# Mutating a minibinder against an ABC transporter subunit

The target is the ATP-binding protein of a NitT/TauT family transport system from Desulfobacterales.

Target sequence: MKPAVELIDVNMVFKKQEVLRNLNLTIPEGQRMAVTGPSGAGKSTILKIIAGLVTPSSGRVIRHTCKTGYVFQEPRLLPWNTALENVILPLIARGEKKKAARKAGMNCLADMGLSGFEHNYPSQLSGGMKQRVSIARALAIEPDLLLLDEPFTGLDPDLRDAICEHLEDALSKKATTVIHVTHDVGNMIHTADTLYTLAAPDTLRQLPLAG

Starting 63-residue binder: DEDEDVKKFIKELFKEVKKVKKKSDEKDKDKAIRRILNRLSRKYKFKKKLDLETLFDLIVPYF

Predicted complex (target, then binder):
């Protein structure tokens, strides 16, 4: 089985606090992994290290993937950009021509149920709509690795389920590797095929999936 | 106008970050990208302070 990501003896100390210790993890290509555990256990730190947002204190991270999408817990939209301009930011960053990027962004917003809101600014969008823009932004580059950092926290269950359905529909024809961090297993994506818990810096353990 | 300057800032930022990504040293990439953000932020002198940490987090996963 071909790996998508490898963490080799990864350690992370932040302000003299061990956040991760001796973390070894191999994530197979196409795996839909969920990670749960208490707040502050290091779940987001794992994602940030994989994404290259945080450099581990020691150890190695090997990514065999080419295009990474990241969905933050907060949507983190640029306030003077429209929804469409926020979605296409990664495509522009990768050098896509503006016309092609806008077409892709329009399609991603439609997939997230936001047809007609493409030219709205973040101040004109509800919290749930902002999160859908953030997801569309992560999907616009057609990632082979998708990192979800508490993407549904703070949403009521009906809104979460609708957004999750849009996301899973967008991923249904792809072998995208997904790592979903959540403190509540009720919020994990429905297509997750493995579940881990992170209870302490060196205690990443696989759990059985319910039902 | 400031919207046009933001677009130029973003475009220049992405061009410079792309150059840094091609280097193999991950520790130096983090610091190099932060230096670019700080320099460009001073060059353009926006009325609203940019959230440099948000911009860093938004661009790094895509390179």
């Amino acid at each position: 089985m071909k790996p998508a990501v490898e963490l080799i003896d990864v350690n992370m100390v932040f302000k003299k606090q061990e956040v991760l210790r001796n973390l070894n993890l191999t994530i197979p290509e196409g795996q839909r992994m969920a990670v749960t555990g208490p707040s502050g256990a290091g779940k987001s730190t794992i994602l940030k290290i994989i994404a290259g947002l945080v450099t581990p204190s020691s150890g190695r991270v090997i990514r065999h993937t080419c295009k990474t999408g990241y969905v933050f817990q907060e949507p983190r939209l640029l306030p003077w950009n429209t929804a469409l301009e926020n979605v296409i930011l990664p495509l522009i960053a990768r050098g896509e021509k503006k016309k092609a990027a806008r077409k892709a962004g329009m399609n991603c917003l439609a997939d997230m149920g936001l047809s007609g809101f493409e030219h709205n600014y973040p101040s004109q969008l509800s919290g749930g709509m902002k999160q859908r823009v953030s997801i569309a932004r992560a999907l616009a580059i057609e990632p082979d690795l998708l990192l979800l950092d508490e993407p549904f926290t703070g949403l009521d269950p009906d809104l979460r389920d609708a957004i999750c359905e849009h996301l899973e529909d967008a991923l249904s024809k792809k072998a995208t590797t997904v790592i979903h961090v959540t403190h509540d297993v009720g919020n994990m994506i429905h297509t997750a095929d493995t579940l881990y818990t992170l209870a302490a810096p060196d205690t990443l353990r696989q759990l059985p999936l319910a039902g | 106008d400031e919207d046009e300057d933001v677009k130029k800032f973003i475009k220049e930022l992405f061009k410079e970050v792309k150059k840094v990504k091609k280097k193999s040293d991950e520790k130096d990439k983090d610091k190099a990208i932060r230096r670019i953000l700080n320099r460009l932020s001073r060059k353009y002198k926006f009325k609203k302070k940019l959230d440099l940490e948000t911009l860093f987090d938004l661009i790094v996963p895509y390179f």

The site spans target helices and loops, with hydrophobic residues such as Leu53, Trp80 and Leu89 alongside Arg76 and Arg137. The binder meets it mainly through its first and third helices.

All structures and binding effects here are computed, not measured. Every mutation is in the binder, and each mutant is compared with the parent, the best design so far.

## 1. D30N + L58R

Asp30 grazes target Thr55, while Leu58 packs against target Leu78, Leu89 and Arg137. How does this pair fare?

It is expected to reduce affinity, and no reliable pose emerges. Arginine may suit a greasy patch beside another arginine poorly, though neither mutation is tested alone.

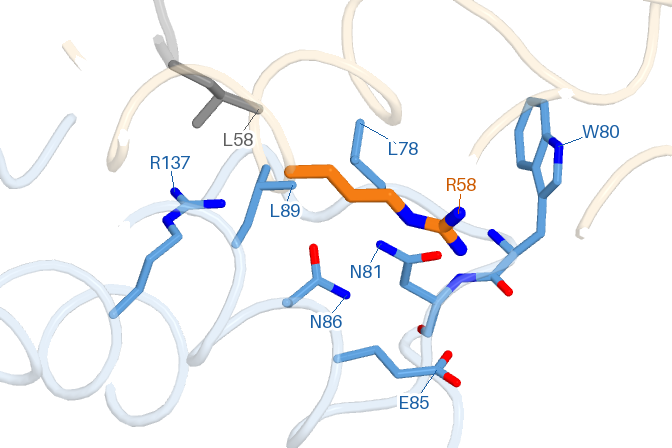
L58R is overlaid on the parent's pose near target Leu78, Leu89 and Arg137, with the old side chain gray, the new orange and target residues blue. Throughout, dashed lines are the polar contacts of just the one model drawn; a bond that most other predictions lack is treated as absent in the text.

## 2. K27S

Lys27 only brushes target Thr55. Does shortening it matter?

The modelled interaction is essentially unchanged, so the parent stays. Serine makes no lasting contact, suggesting the lysine contributes little.

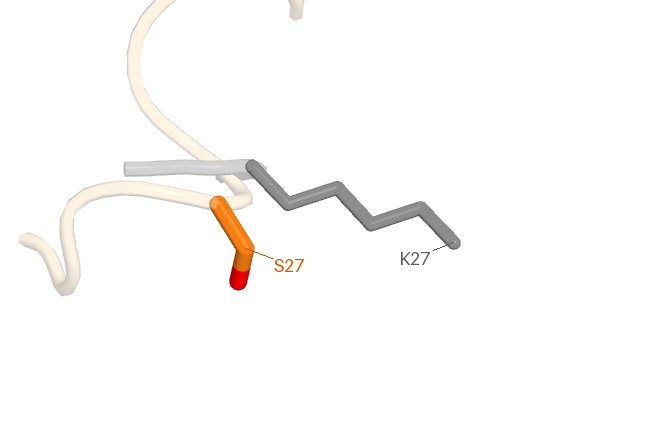
K27S is shown with the parent overlaid on the new pose and no target residue nearby.

## 3. K18R + T54D + P61V

Lys18 has no stable contact, Thr54 hydrogen-bonds to target Arg76, and Pro61 rests on target Ala51 and Leu53. What happens when all three change?

The modelled interaction gets stronger, and this mutant becomes the parent. Arg18 hydrogen-bonds to the target's Ala93 backbone, Asp54 forms a salt bridge with Arg76, and Val61 packs on Leu53 and Tyr70. Binder Tyr62 also gains a hydrogen bond to that tyrosine's backbone. Any of these could contribute.

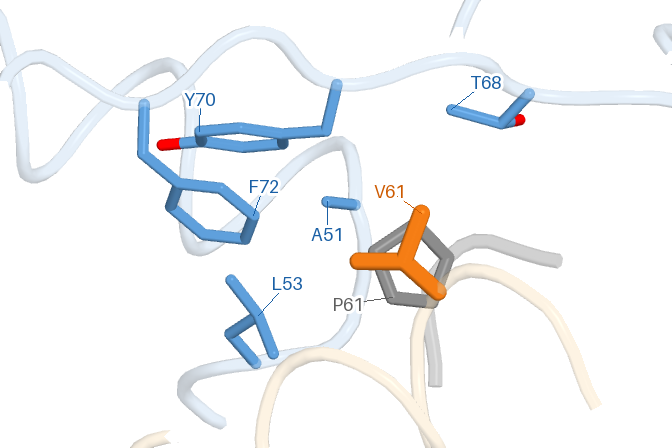
P61V is shown with target Ala51, Leu53 and Tyr70.

## 4. I10R + L50N + L55E

Ile10 and Leu55 skim target Leu78, Ile10 also skims Leu89, and Leu50 packs on target Trp80. Can polar residues serve here?

Affinity is expected to fall sharply, with no dependable pose. Polar groups probably shed water at a cost this hydrophobic surface cannot repay.

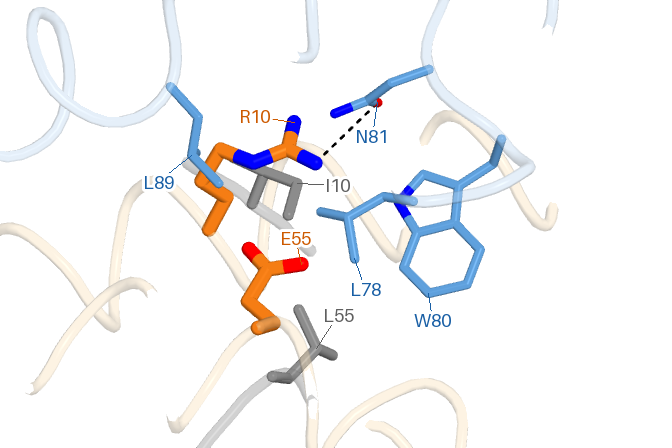
I10R and L55E are shown near target Leu78, Trp80 and Leu89.

## 5. K49L + E53W + D57G

Lys49 grazes target Trp80 and Glu53 grazes target Arg76. Asp57 salt-bridges that arginine and packs on target Leu53 and Phe72. What does removing these charges do?

It is predicted to be very harmful, leaving the pose uncertain. Losing the salt bridge is a plausible cause, and glycine may also loosen the helix.

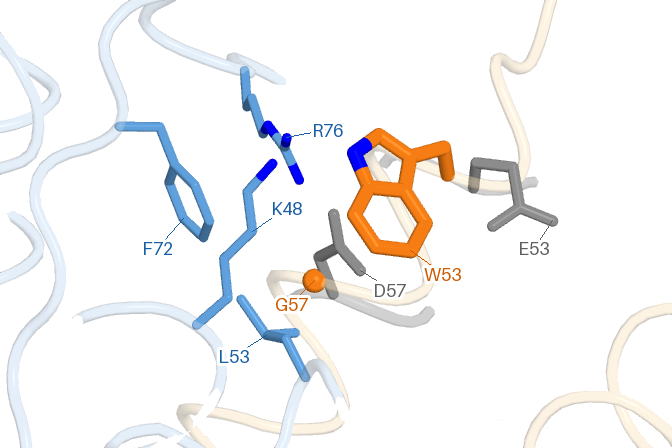
D57G and E53W are shown near target Leu53, Phe72 and Arg76.

## 6. D57T + L58F + Y62I

Asp57 pairs with target Arg76, which Leu58 now only brushes, along with its neighbors. Tyr62 packs on target Gly69, Pro90, Ala138 and Ile141 and bonds to the Tyr70 backbone. How do these replacements compare?

The modelled interaction gets much weaker, without a trustworthy pose. Threonine lacks the charge and isoleucine the aromatic ring, and either loss may matter.

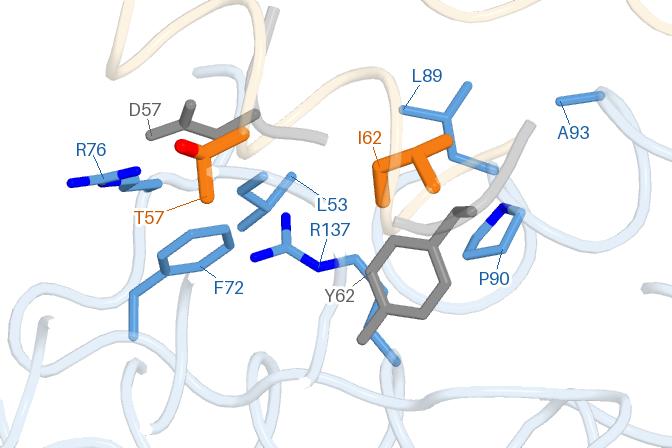
Y62I and D57T are shown near target Arg76, Pro90 and Arg137.

## 7. K48Q + D57Q + L58F

Binder Lys48 has no regular partner, Asp57 pairs with target Arg76, and Leu58 touches the target lightly. What follows from this combination?

It is expected to reduce affinity. Gln48 reaches target Pro79, and Phe58 packs on Leu89 and Pro90. Gln57 hydrogen-bonds to Arg76, but a neutral amide may be a poor substitute for a salt bridge.

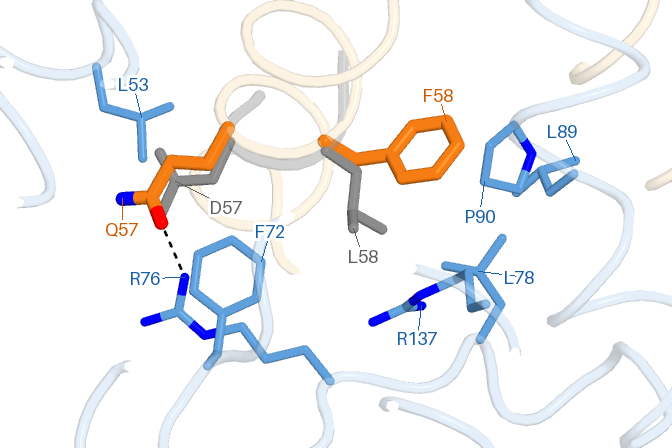
D57Q and L58F are shown with target Arg76, Leu89 and Pro90.

## 8. F14V

Phe14 covers target Leu89, Ile92 and Ala93. What does a smaller side chain do?

It is predicted to be helpful and is carried forward. Val14 keeps only Ala93, while binder Lys48 picks up target Pro79. These contacts do not readily explain the gain.

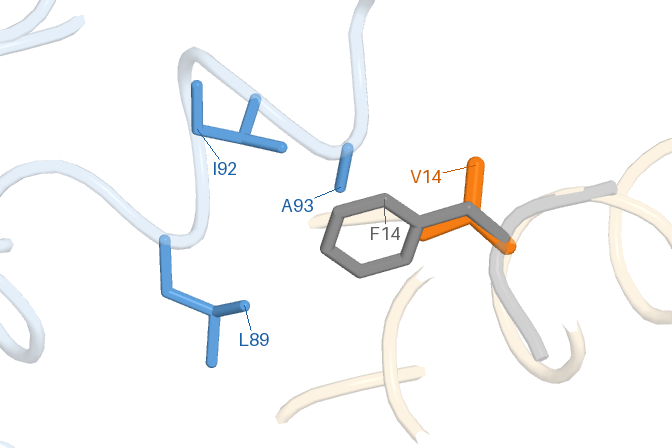
F14V is shown with target Leu89, Ile92 and Ala93.

## 9. A32V

Ala32, in the second helix, makes no consistent target contact. Does extra bulk register?

The mutation is predicted to be harmless but no improvement, and is not kept. Binder Leu55 settles on target Leu78, while Val32 remains outside the interface, which probably explains the indifference.

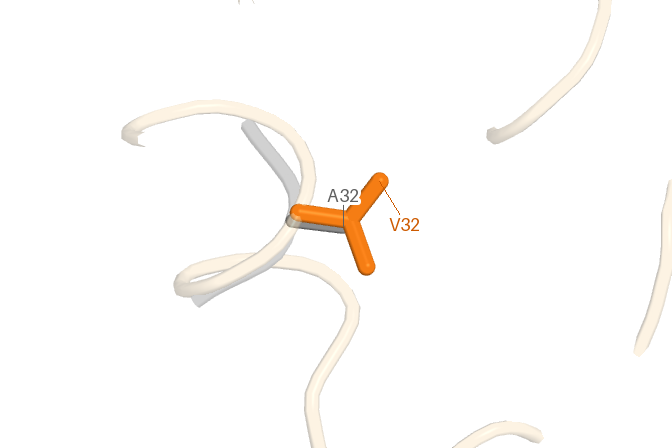
A32V is shown with no target residue close enough to draw.

## 10. Y62W

Tyr62 lies against target Gly69, Pro90, Ala138 and Ile141, with hydrogen bonds to the Tyr70 backbone and, through its own backbone, Arg94. How does a larger ring fare?

It is expected to reduce affinity greatly. Trp62 packs on target Leu89 and Pro90 and keeps the Arg94 bond, but loses the Tyr70 bond and the other packing. In this parent, the indole seems unable to take tyrosine's place.

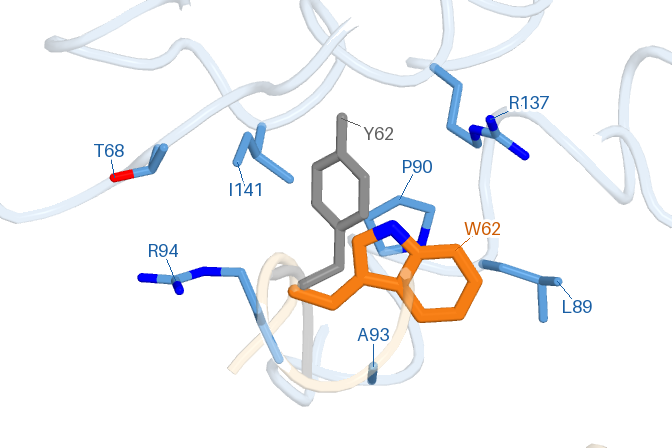
Y62W is shown with target Leu89, Pro90, Arg94 and Ile141.

## 11. K7W + L55G

Lys7 lacks a steady partner, and Leu55 skims target Leu78. What if one grows and the other shrinks?

Predicted affinity holds about level, and the parent remains. Trp7 packs on target Ile92 and Lys98, Gly55 has no stable contact, and binder Val6 leaves target Trp80 as Phe9 arrives. Gains and losses may cancel.

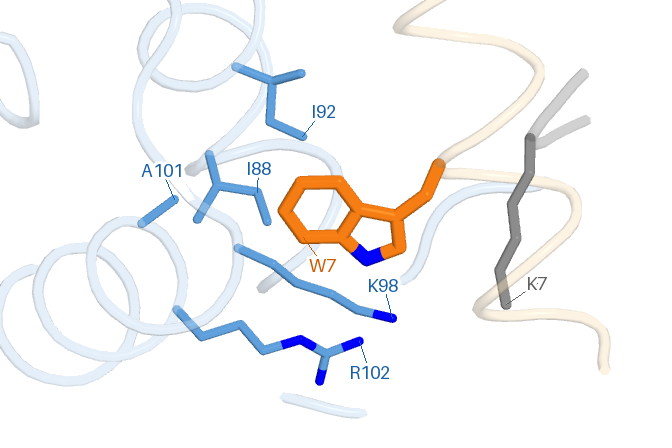
K7W is shown with target Ile92 and Lys98.

## 12. D3E

Asp3 has no persistent target contact. Does a longer acid change anything?

The modelled interaction stays much the same, so Asp3 is retained. Glu3 approaches the like-charged target Glu85, apparently at little cost.

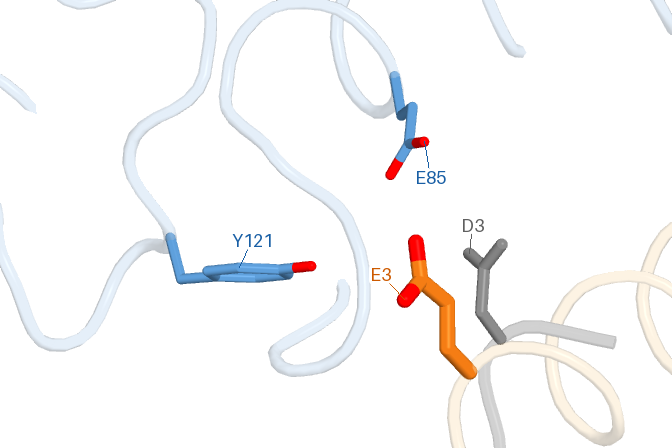
D3E is shown with target Glu85 and Tyr121.

## 13. L55I + Y62D + F63W

Leu55 grazes target Leu78, Tyr62 nestles between target Pro90 and Ile141, and Phe63 packs on target Leu89 and Ala93. What is the combined effect?

It is predicted to be severely harmful. Ile55 and Asp62 make only glancing contacts, and Trp63 keeps just Ala93. A small acid in place of a well-packed ring is the likeliest cause.

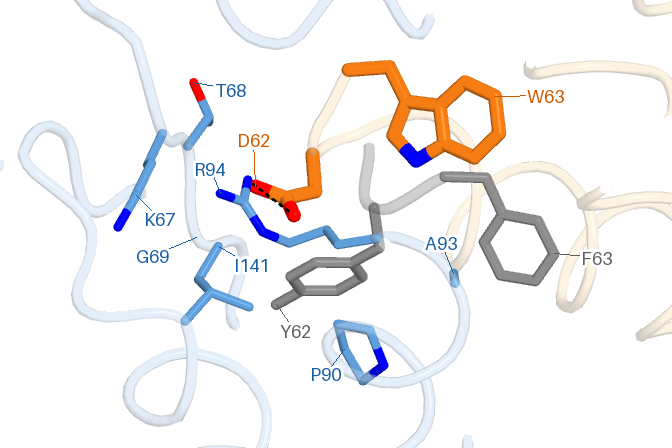
Y62D and F63W are shown with target Pro90, Ala93, Arg94 and Ile141.

## 14. D30R + D57E

Asp30 now has no stable contact, while Asp57 pairs with target Arg76. What do longer side chains bring?

They are expected to enhance affinity, giving a new parent. Arg30 packs on target Leu53 and Val54 and hydrogen-bonds to Thr55 and the Gly52 and Leu53 backbone. Glu57 bridges target Lys48 as well as Arg76, and binder Glu26 pairs with target Arg63. Extra reach probably helps, though the credit cannot be divided.

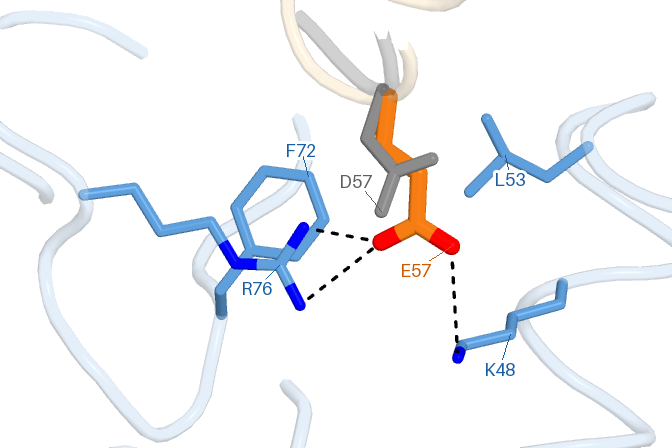
D57E is shown with target Lys48, Leu53, Phe72 and Arg76.

## 15. V6L + V14F + Y62W

Val6 touches target Trp80, Val14 touches target Ala93, and Tyr62 retains its packing and hydrogen bonds around target Pro90. What if all three grow?

The modelled interaction strengthens, and all three are kept. Leu6 stays on target Trp80, joined by binder Asp3 and Lys7, which also salt-bridges target Glu85. Phe14 regains Leu89 and Ile92, and Trp62 packs on Leu89, Pro90 and Arg137. Since Y62W alone is predicted to be very harmful in an earlier parent, its effect probably depends on the surrounding residues.

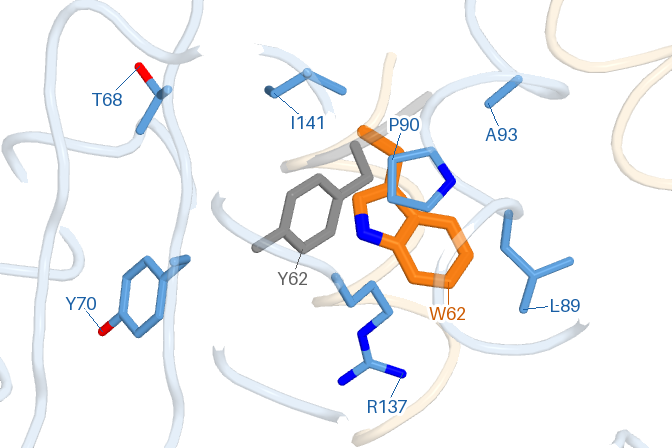
Y62W is shown with target Leu89, Pro90 and Arg137.

## 16. D51L + L55I + F63H

Asp51 and Leu55 have no steady contacts, and Phe63 rests on target Ala93. How does this set do?

It is predicted to be helpful and is adopted. Leu51 packs on target Pro79 and Trp80, and Ile55 on Leu78. His63 loses contact, while binder Arg18 settles along target Ala93 to Gly95. Better hydrophobic coverage may outweigh binder Leu50 leaving Trp80 and Glu57 losing target Lys48 and Phe72.

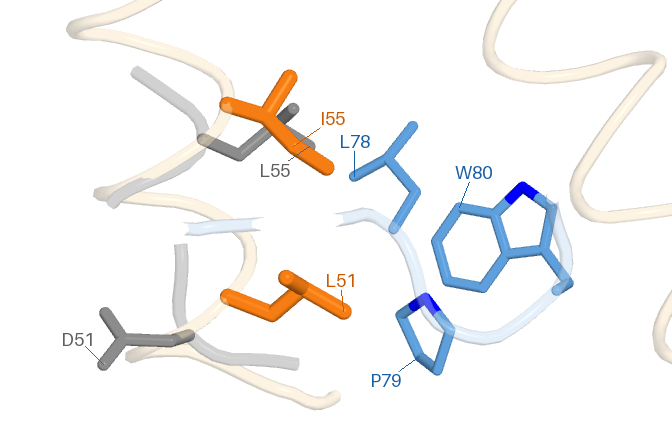
D51L and L55I are shown with target Leu78, Pro79 and Trp80.

## What the target wants

Mutant 16 is the best overall, with a confidently modelled interface and predicted binding far stronger than at the start.

Final sequence: DEDEDLKKFIKELFKEVRKVKKKSDEKDKRKAIRRILNRLSRKYKFKKKLLLEDIFELIVVWH

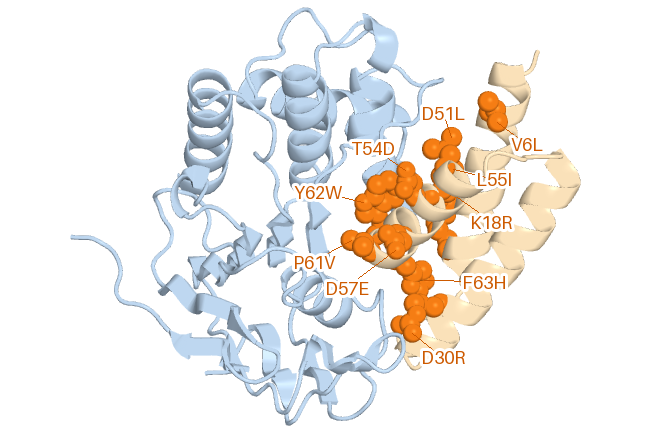
The final complex shows the target in pale blue, the binder in pale orange and changed side chains as orange spheres.

The predictions favor hydrophobic residues at binder positions 6, 10, 51 and 55 over target Leu78 to Trp80, with leucine at 58 and valine at 61 continuing the packing. They favor acids at 54 and 57 facing target Arg76, and arginines at 18 and 30 reaching target backbone. Position 62 appears to need an aromatic ring against target Pro90: tyrosine, or tryptophan in a suitable setting. Position 14 accepts valine or phenylalanine, depending on context.

Most of these preferences are inferred from combined mutations. With that caveat, the predictions argue against removing the charge at 57, placing a nonaromatic residue at 62, or pushing polar groups into the hydrophobic patch.